# Side-chain replacements in a nanobody against a clostridial peptidoglycan-binding protein

A surface that mixes aromatic, charged and amide groups poses a double problem: a binder must cover the nonpolar parts while compensating the polar ones for the water they lose. The site considered here, a helical stretch and neighboring loops on a peptidoglycan-binding protein from Clostridium manihotivorum, was of this kind. All structures and outcomes described were model predictions, and none came from experiment.

Target sequence, possibly a single domain: MTPQFVDWSTSASTIIARGGVIQKGDQGLSVRQVQIALNNYGHYGLSTDGIFGTATENAVRQFQFADPNIVQVDGIVGSESWNVLQNYL

Starting nanobody (VHH): QVQLQESGGGLVQAGGSLRLSCAASGNPISSYDIGWYRQAPGKEREFVAAILRDGLILYADSVKGRFTISRDNAKNTVYLQMNSLKPEDTAVYYCASKDNGYWGQGTQVTVSS

A model of the two together, with the target as the first chain:
């Protein structure tokens, strides 16, 4: 997995269904969807620019720590995190 | 496996301050991500603040600017300094390590007007 993946056509749900993750260095539709969901979940105030930078990574870690159903706190959106976040699009 | 014990709760008037302590035993506290949660009667437990093992500090929006979390590795303790307390801060405060699911017994904070 590379930190410079740019993909404006593939949704977060599709990436997760394919066994992928959404993380720092990624750009595209899936990142924008993560940012929207994070803002709705916890009012983190992210730009929804589809650029997964440090601010987005920190918001993911904050979400992962805050949510009682999430075990892994690593700043990476995998199936565990997306299973919760998808409900906040 | 880490064991956590909260202390420092009490009754305080609005605008006052309290400092909560989360003392660890069994393992170095610096090896764990440590957080504070709180639960008021009839409400869901909510996140307050955390200090992660790599030093990243997180706060809930409702406490930013008023609460400060810190860690003293020599005392194996995480602290939550709570300033400018409001009646809505009234809750049982829990210290927790998410890595192994351990929660303390909680310490009551009551803020009167």
């Amino acid at each position: 997995m590379t930190p410079q993946f740019v993909d404006w056509s593939t949704s977060a749900s599709t990436i997760i269904a394919r066994g992928g993750v959404i993380q720092k260095g990624d750009q595209g539709l899936s990142v924008r969807q993560v940012q929207i969901a994070l803002n709705n979940y916890g009012h983190y105030g992210l730009s929804t620019d589809g650029i997964f930078g440090t601010a987005t990574e920190n918001a993911v870690r904050q979400f992962q720590f805050a949510d009682p159903n999430i075990v892994q706190v690593d700043g990476i959106v995998g199936s565990e995190s997306w299973n919760v976040l998808q409900n906040y699009l | 496996q880490v064991q956590l014990q909260e202390s420092g709760g009490g009754l305080v008037q609005a605008g006052g301050s309290l400092r909560l302590s989360c003392a660890a035993s069994g393992n170095p506290i610096s090896s764990y991500d440590i957080g504070w949660y709180r639960q008021a009667p009839g409400k869901e437990r909510e996140f307050v603040a955390a200090i992660l093992r790599d030093g990243l500090i997180l706060y809930a929006d409702s406490v930013k600017g008023r609460f400060t979390i810190s860690r003293d590795n020599a005392k194996n303790t995480v602290y939550l300094q709570m300033n400018s307390l409001k009646p809505e801060d009234t809750a049982v405060y829990y210290c927790a390590s998410k890595d192994n699911g351990y929660w303390g017994q909680g310490t009551q904070v009551t803020v009167s007007s």

Numbering ran sequentially along each chain, without an antibody scheme, and residues belong to the nanobody unless assigned to the target. A script chose the replacements, each time modifying the best design so far, termed the current lead.

1. Valine was placed at Ile34 in CDR1, with phenylalanine in place of Leu52 in CDR2. The starting design had no reliable pose from which to read contacts. The calculation favored the variant, which became the current lead. Phe52 lay against target Phe65, which Val34 only grazed. Aromatic packing plausibly helped, although the two replacements were not separated.

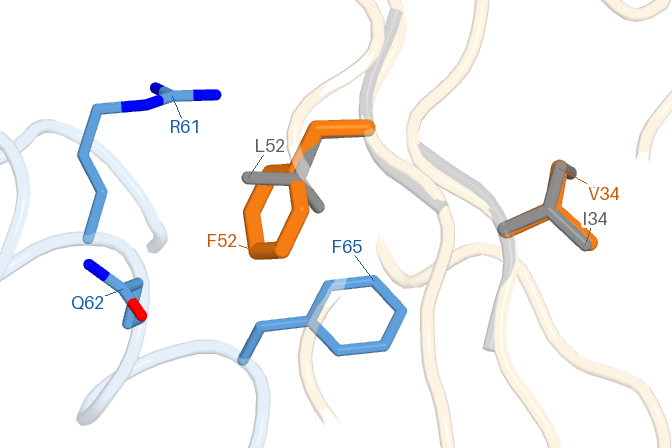
Phe52 and Val34 near target Arg61, Gln62 and Phe65, with old side chains gray, new ones orange and target residues blue. Each close-up shows one of several predicted models, with close polar atoms joined by dashes; the discussion ignores those that don't recur across predictions.

2. Leucine stood in place of Asp33, and proline in place of Ala96 in CDR3. Asp33 had formed a salt bridge with target Arg61 and rested on target Phe65, which Ala96 brushed. The pair underperformed badly in silico and was dropped. No dependable pose remained, perhaps because the charge pair was lost or proline strained the backbone.

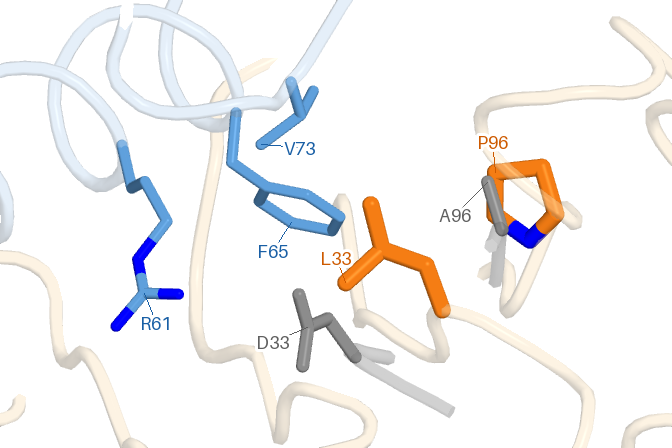
Leucine at 33 and proline at 96, with target Arg61, Phe65 and Val73.

3. This trial put tyrosine in place of Asp33, the partner of target Arg61, and methionine in place of Ala50. Both old residues had contacted target Phe65. The calculation strongly disfavored the variant and could not place it reliably. Two larger side chains may have crowded the target's ring.

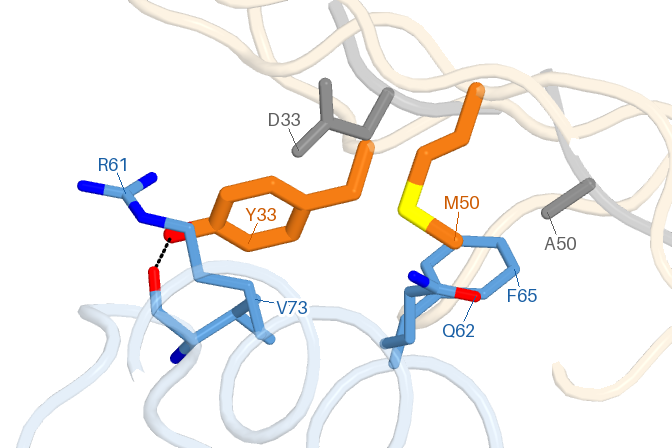
Tyrosine at 33 and methionine at 50, with target Arg61, Gln62 and Phe65.

4. Valine was tried in place of Ala50, which lay against target Phe65, and histidine in place of Leu58, which lay against target Gln62. Predicted to stabilize the complex greatly, both were carried forward. Val50 kept the ring contact, and His58 reached target Tyr44 as well as Gln62. Hydrogen bonds appeared from Tyr37 to the backbone of target Ala66 and from the Ile57 backbone to target Gln62. Asp99 met target Val73, while Asp33 eased off target Phe65. A closer overall fit was the likely reason.

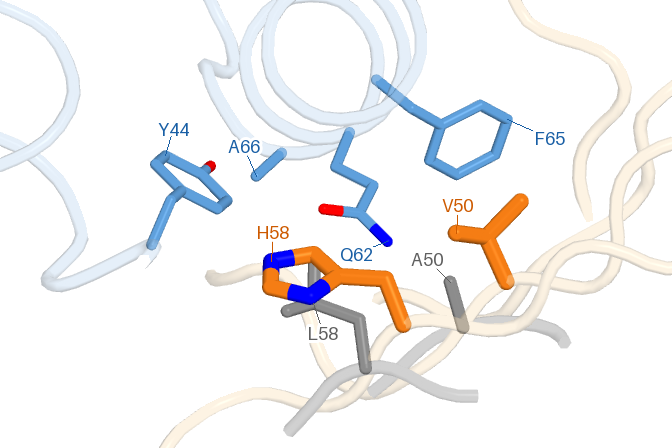
Histidine at 58 and valine at 50, with target Tyr44, Gln62, Phe65 and Ala66.

5. Leucine was introduced in place of both Gly35, which skimmed target Phe65, and Val50, which pressed against it. The variant greatly underperformed the current lead in silico. Its pose was uncertain, suggesting too little room around the ring for the added bulk.

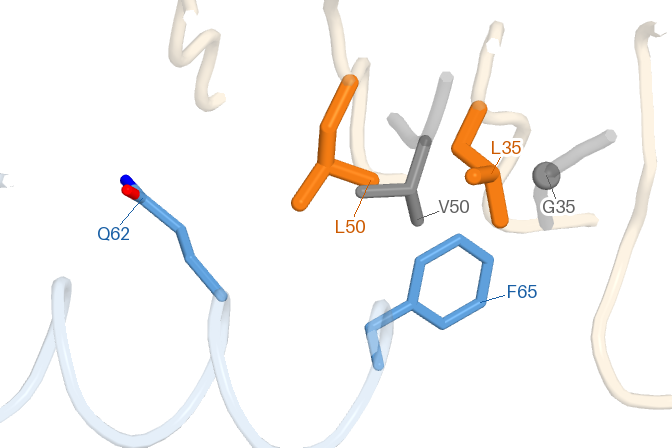
Leucines at 35 and 50, with target Gln62 and Phe65.

6. Lysine went in place of Leu56, which covered target Asn58 and Gln62, and asparagine in place of Asp99, which touched target Val73. The pair was predicted to destabilize the complex severely. Asn99 added a hydrogen bond to the backbone of target Val73, but Lys56 held only target Asn58, and the hydrogen bonds gained in trial 4 disappeared. These losses apparently outweighed the gain.

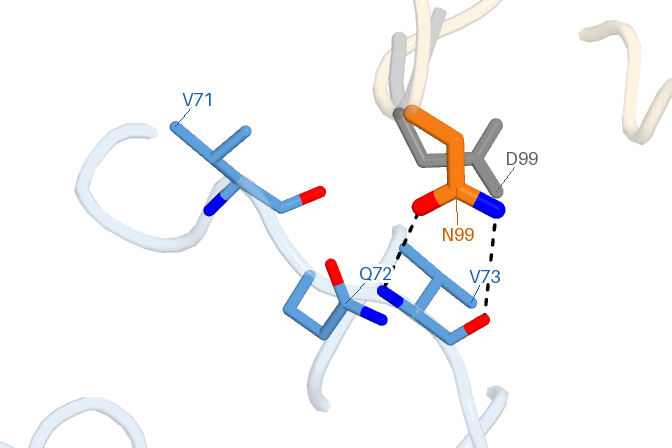
Asparagine in place of Asp99, with target Val71, Gln72 and Val73.

7. The replacements were methionine in place of Leu56, again beside target Asn58 and Gln62, and proline in place of Lys98. That lysine had hydrogen-bonded to the backbone of target Gln64, Phe65, Asp67 and Ile70 while lying along target Phe65 and Val73. The variant was heavily disfavored by the calculation, and no credible pose emerged. Proline cannot donate hydrogen bonds, so losing this network was a probable cause.

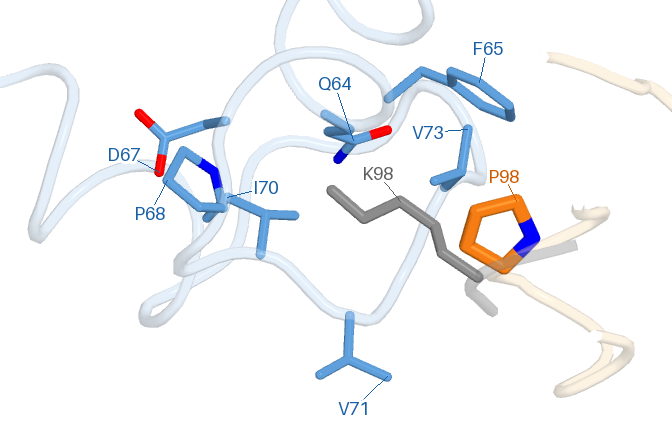
Proline in place of Lys98, with target Gln64, Phe65, Asp67 and Ile70.

8. Serine appeared in place of Asp33, by then only glancing off target Phe65 and Val73, and asparagine in place of Phe52, which spanned target Arg61, Gln62 and Phe65. Marked destabilization was predicted, with no settled binding mode. A small amide probably could not substitute for the broad aromatic face.

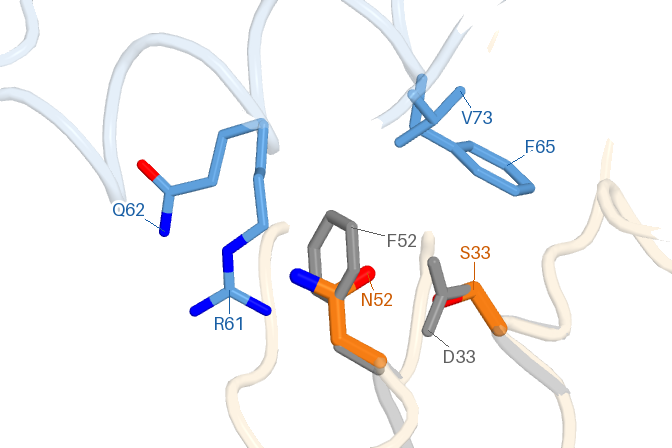
Asparagine at 52 and serine at 33, with target Arg61, Gln62, Phe65 and Val73.

9. Methionine in place of Val50 was combined with tyrosine in place of Asp99, the respective neighbors of target Phe65 and Val73. This combination underperformed by a wide margin in silico and had no trustworthy pose. As in trial 3, methionine may have been too long, though tyrosine could also have interfered.

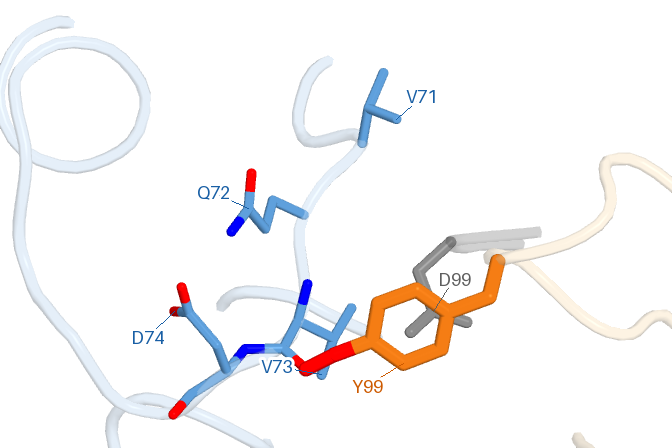
Tyrosine in place of Asp99, with target Val71 through Asp74.

10. Glutamate was used in place of both Asp54, which formed a salt bridge with target Arg61, and Ala96, at the fringe of target Phe65. The calculation sharply disfavored the result. Glu54 kept the bridge and Asp61 gained a hydrogen bond to target His43, but Tyr37 lost its hold on target Ala66 and Pro68, as did Leu56 on target Gln62. A charge near the ring, or the longer bridge, may have shifted the nanobody.

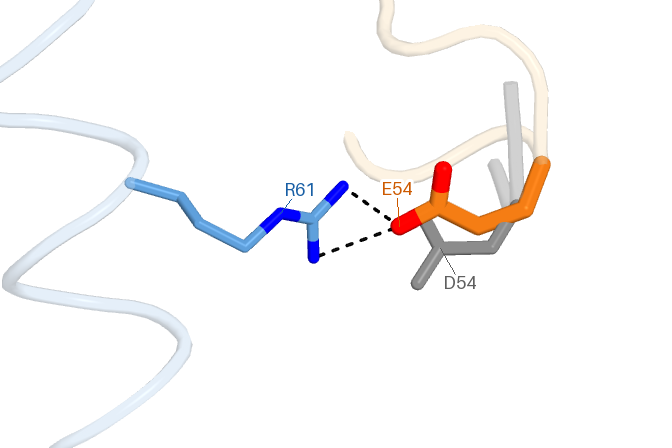
Glutamate in place of Asp54, with target Arg61.

11. Leucine was set in place of both Ile57, whose backbone hydrogen-bonded to target Gln62, and Ala96, which brushed target Phe65. The variant outperformed the current lead in silico and succeeded it. Both leucines repeated their predecessors' contacts, while Asp33 returned to target Phe65 and Asp99 left target Val73. These small shifts did not explain the improvement.

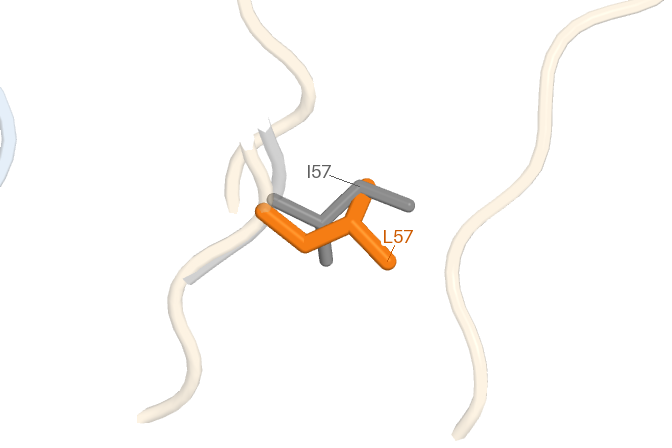
Leucine in place of Ile57, with no target residue near enough to draw.

12. Tryptophan in place of Asp54 accompanied tyrosine in place of Leu57, the respective partners of target Arg61 and Gln62. Together they were predicted to destabilize the complex greatly. Trp54 leaned on the arginine without a salt bridge, and Tyr57 made no lasting contact. Leu56 left target Gln62, and a hydrogen bond that the current lead made from His58 to target Tyr44 was lost. The bulky rings probably displaced CDR2.

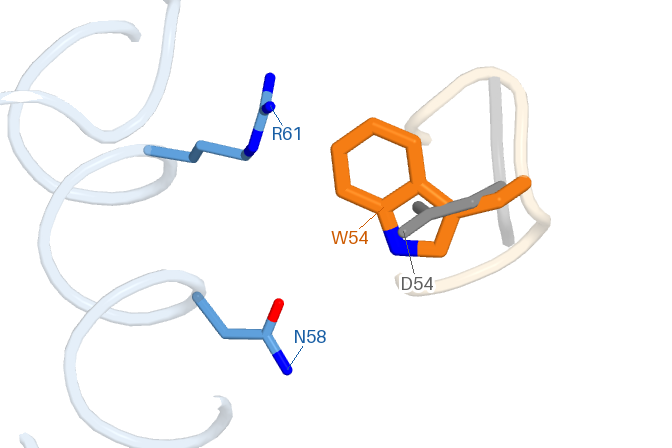
Tryptophan in place of Asp54, with target Asn58 and Arg61.

13. Threonine was tested in place of Leu56, which covered target Asn58 and Gln62, with methionine in place of Leu96, which grazed target Phe65. The calculation strongly disfavored them. Met96 packed against the ring, but Thr56 merely brushed target Arg61, and the hydrogen bonds of Leu57 and His58 were lost. Leu56 may have braced that segment.

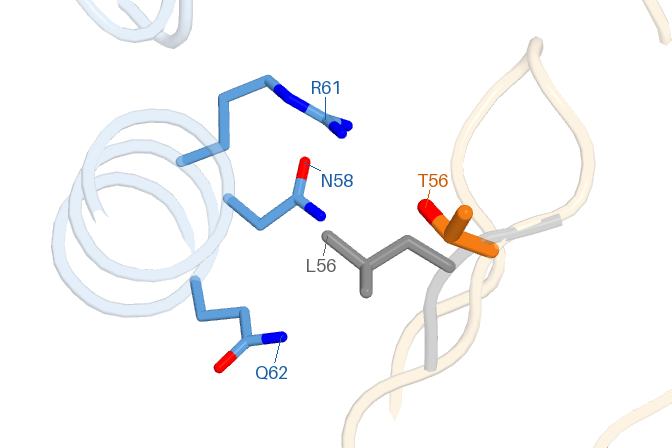
Threonine in place of Leu56, with target Asn58, Arg61 and Gln62.

14. Leucine returned in place of His58, which contacted target Tyr44 and Gln62, alongside serine in place of Asp99, which had no persistent partner. In silico, the variant underperformed severely. Leu58 kept the packing but could not hydrogen-bond to target Tyr44, and Ser99 stayed unengaged. This pointed to the histidine's polar contact without isolating it.

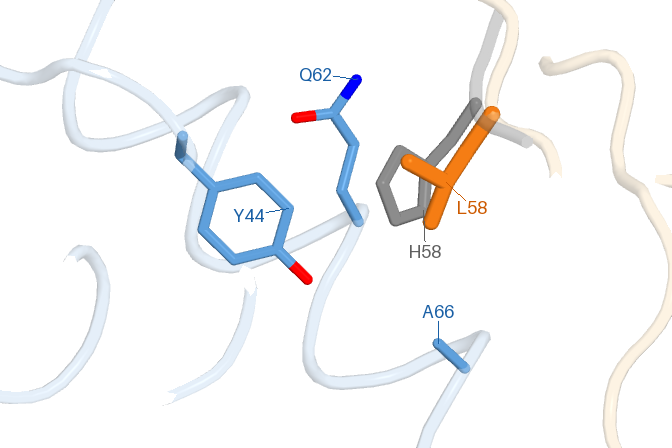
Leucine in place of His58, with target Tyr44, Gln62 and Ala66.

15. This trial combined glycine in place of Asp33, which rested on target Phe65, with histidine in place of Leu56, which covered target Asn58 and Gln62. A large destabilization was predicted. His56 kept target Asn58 and hydrogen-bonded to target Gln62, yet Gly33 had no stable contact, and the Leu57 and His58 hydrogen bonds vanished. The new bond seemingly came at the expense of better ones.

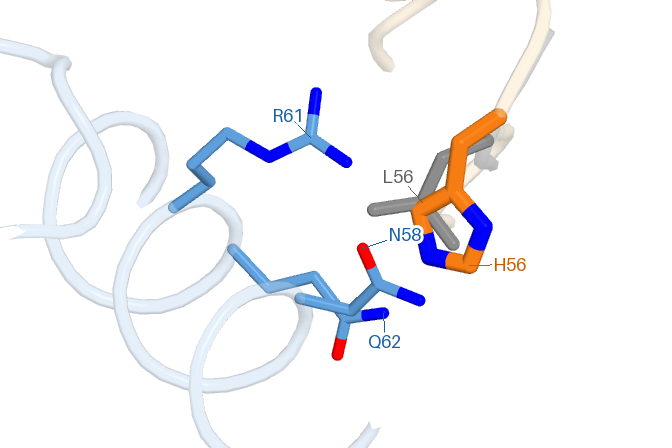
Histidine in place of Leu56, with target Asn58, Arg61 and Gln62.

16. Glutamine stood in place of His58, the partner of target Tyr44 and Gln62, and tyrosine in place of Lys98, which engaged the target backbone. The pair was heavily disfavored by the calculation, leaving the pose unresolved. Tyrosine presumably could not imitate an ammonium group among backbone carbonyls, though glutamine may have contributed.

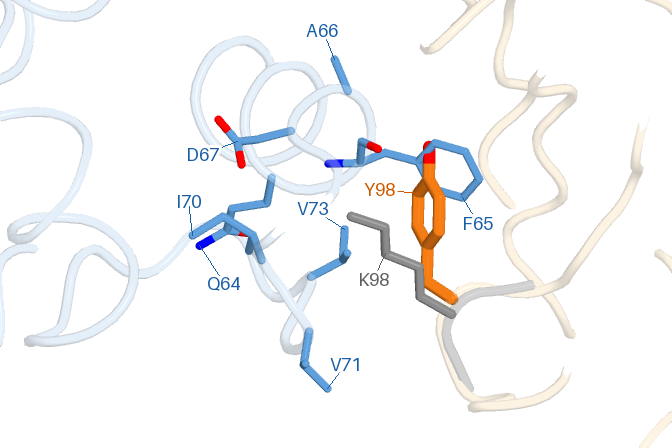
Tyrosine in place of Lys98, with target Gln64, Phe65, Asp67 and Ile70.

17. Glutamate went in place of Gly35 and threonine in place of Val50, which had touched target Phe65 lightly and firmly, respectively. The variant underperformed greatly in silico and could not be positioned with confidence. Since threonine resembles valine in size, polarity near the ring or the bulk of glutamate was the likelier fault.

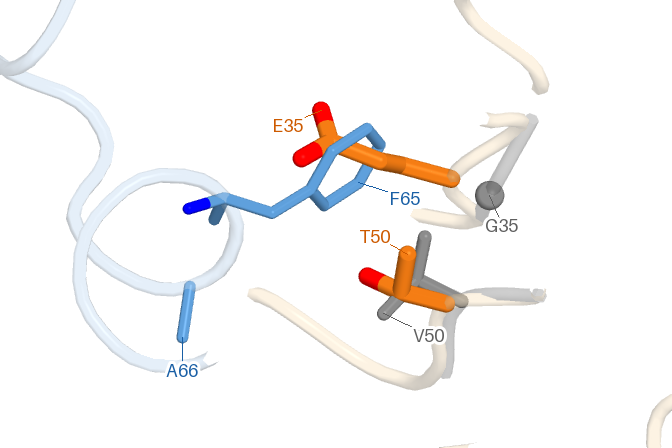
Threonine at 50 and glutamate at 35, with target Phe65 and Ala66.

18. Glycine in place of Asp54, the partner of target Arg61, was paired with threonine in place of Leu56, which covered target Asn58 and Gln62. The calculation disfavored the variant, though less severely than in trial 13. Gly54 had no lasting contact, Thr56 only skimmed target Gln62, and the Leu57 and His58 hydrogen bonds were again absent, suggesting a loosened CDR2.

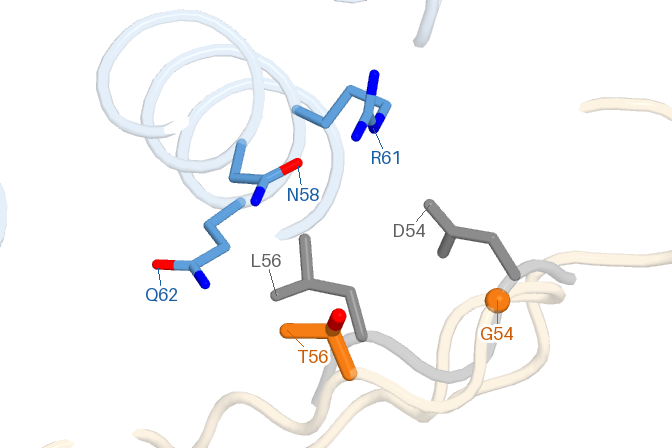
Threonine at 56 and glycine at 54, with target Asn58, Arg61 and Gln62.

19. Methionine was tried in place of Phe52, which spanned target Arg61, Gln62 and Phe65, with tyrosine in place of Lys98, the donor to the target backbone. The replacements were predicted to destabilize the complex greatly, and no reliable pose survived. Losing either the aromatic face or the lysine network could have been responsible.

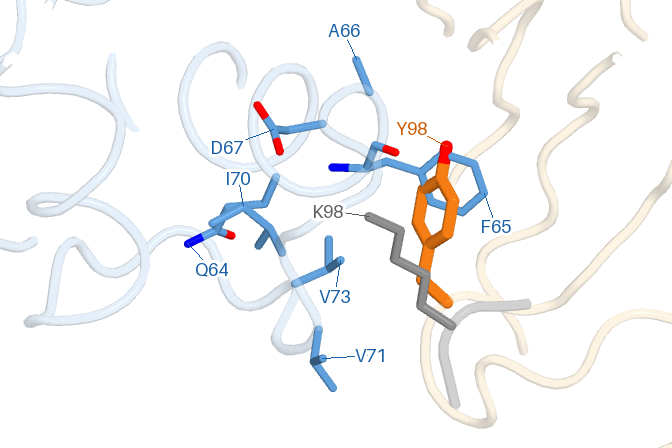
Tyrosine in place of Lys98, with target Gln64, Phe65, Asp67 and Val73.

The best design overall came from trial 11 and carried Val34, Val50, Phe52, Leu57, His58 and Leu96. It far outperformed the starting nanobody in silico, with a confidently predicted interface.

Final sequence: QVQLQESGGGLVQAGGSLRLSCAASGNPISSYDVGWYRQAPGKEREFVAVIFRDGLLHYADSVKGRFTISRDNAKNTVYLQMNSLKPEDTAVYYCLSKDNGYWGQGTQVTVSS

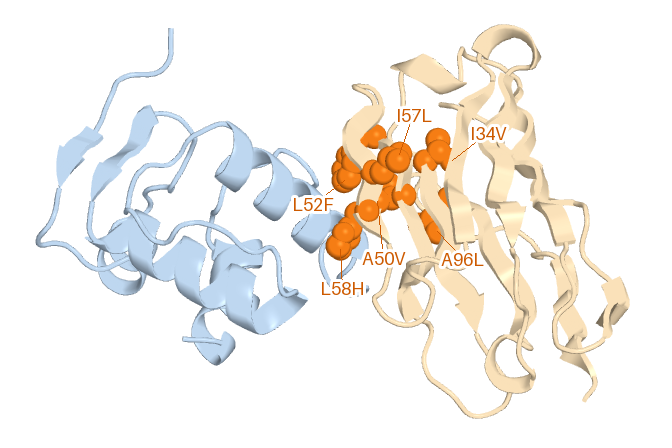
The final complex, with the target pale blue, the nanobody pale orange and side chains that differ from the start as orange spheres.

The predictions favored a close enclosure of target Phe65, built from Phe52, Val50 and the framework residues Tyr37 and Phe47, with Asp33 alongside. An aromatic ring suited position 52, and a compact nonpolar side chain suited position 50. Around this core they favored Lys98 and Tyr37 as hydrogen-bond donors to the target backbone, Asp54 opposite target Arg61, and leucine at 56 over target Asn58 and Gln62. Hydrogen bonds from the Leu57 backbone, His58 and Asp61 to target Gln62, Tyr44 and His43, respectively, completed the modelled interface.

The calculation disfavored variants with longer or polar side chains at 50, added bulk at 35, or replacements of Asp33, Phe52, Asp54, Leu56, His58 or Lys98. A new contact did not rescue variants that gave up established hydrogen bonds. Because every trial changed two residues, these preferences for individual positions remained inferences.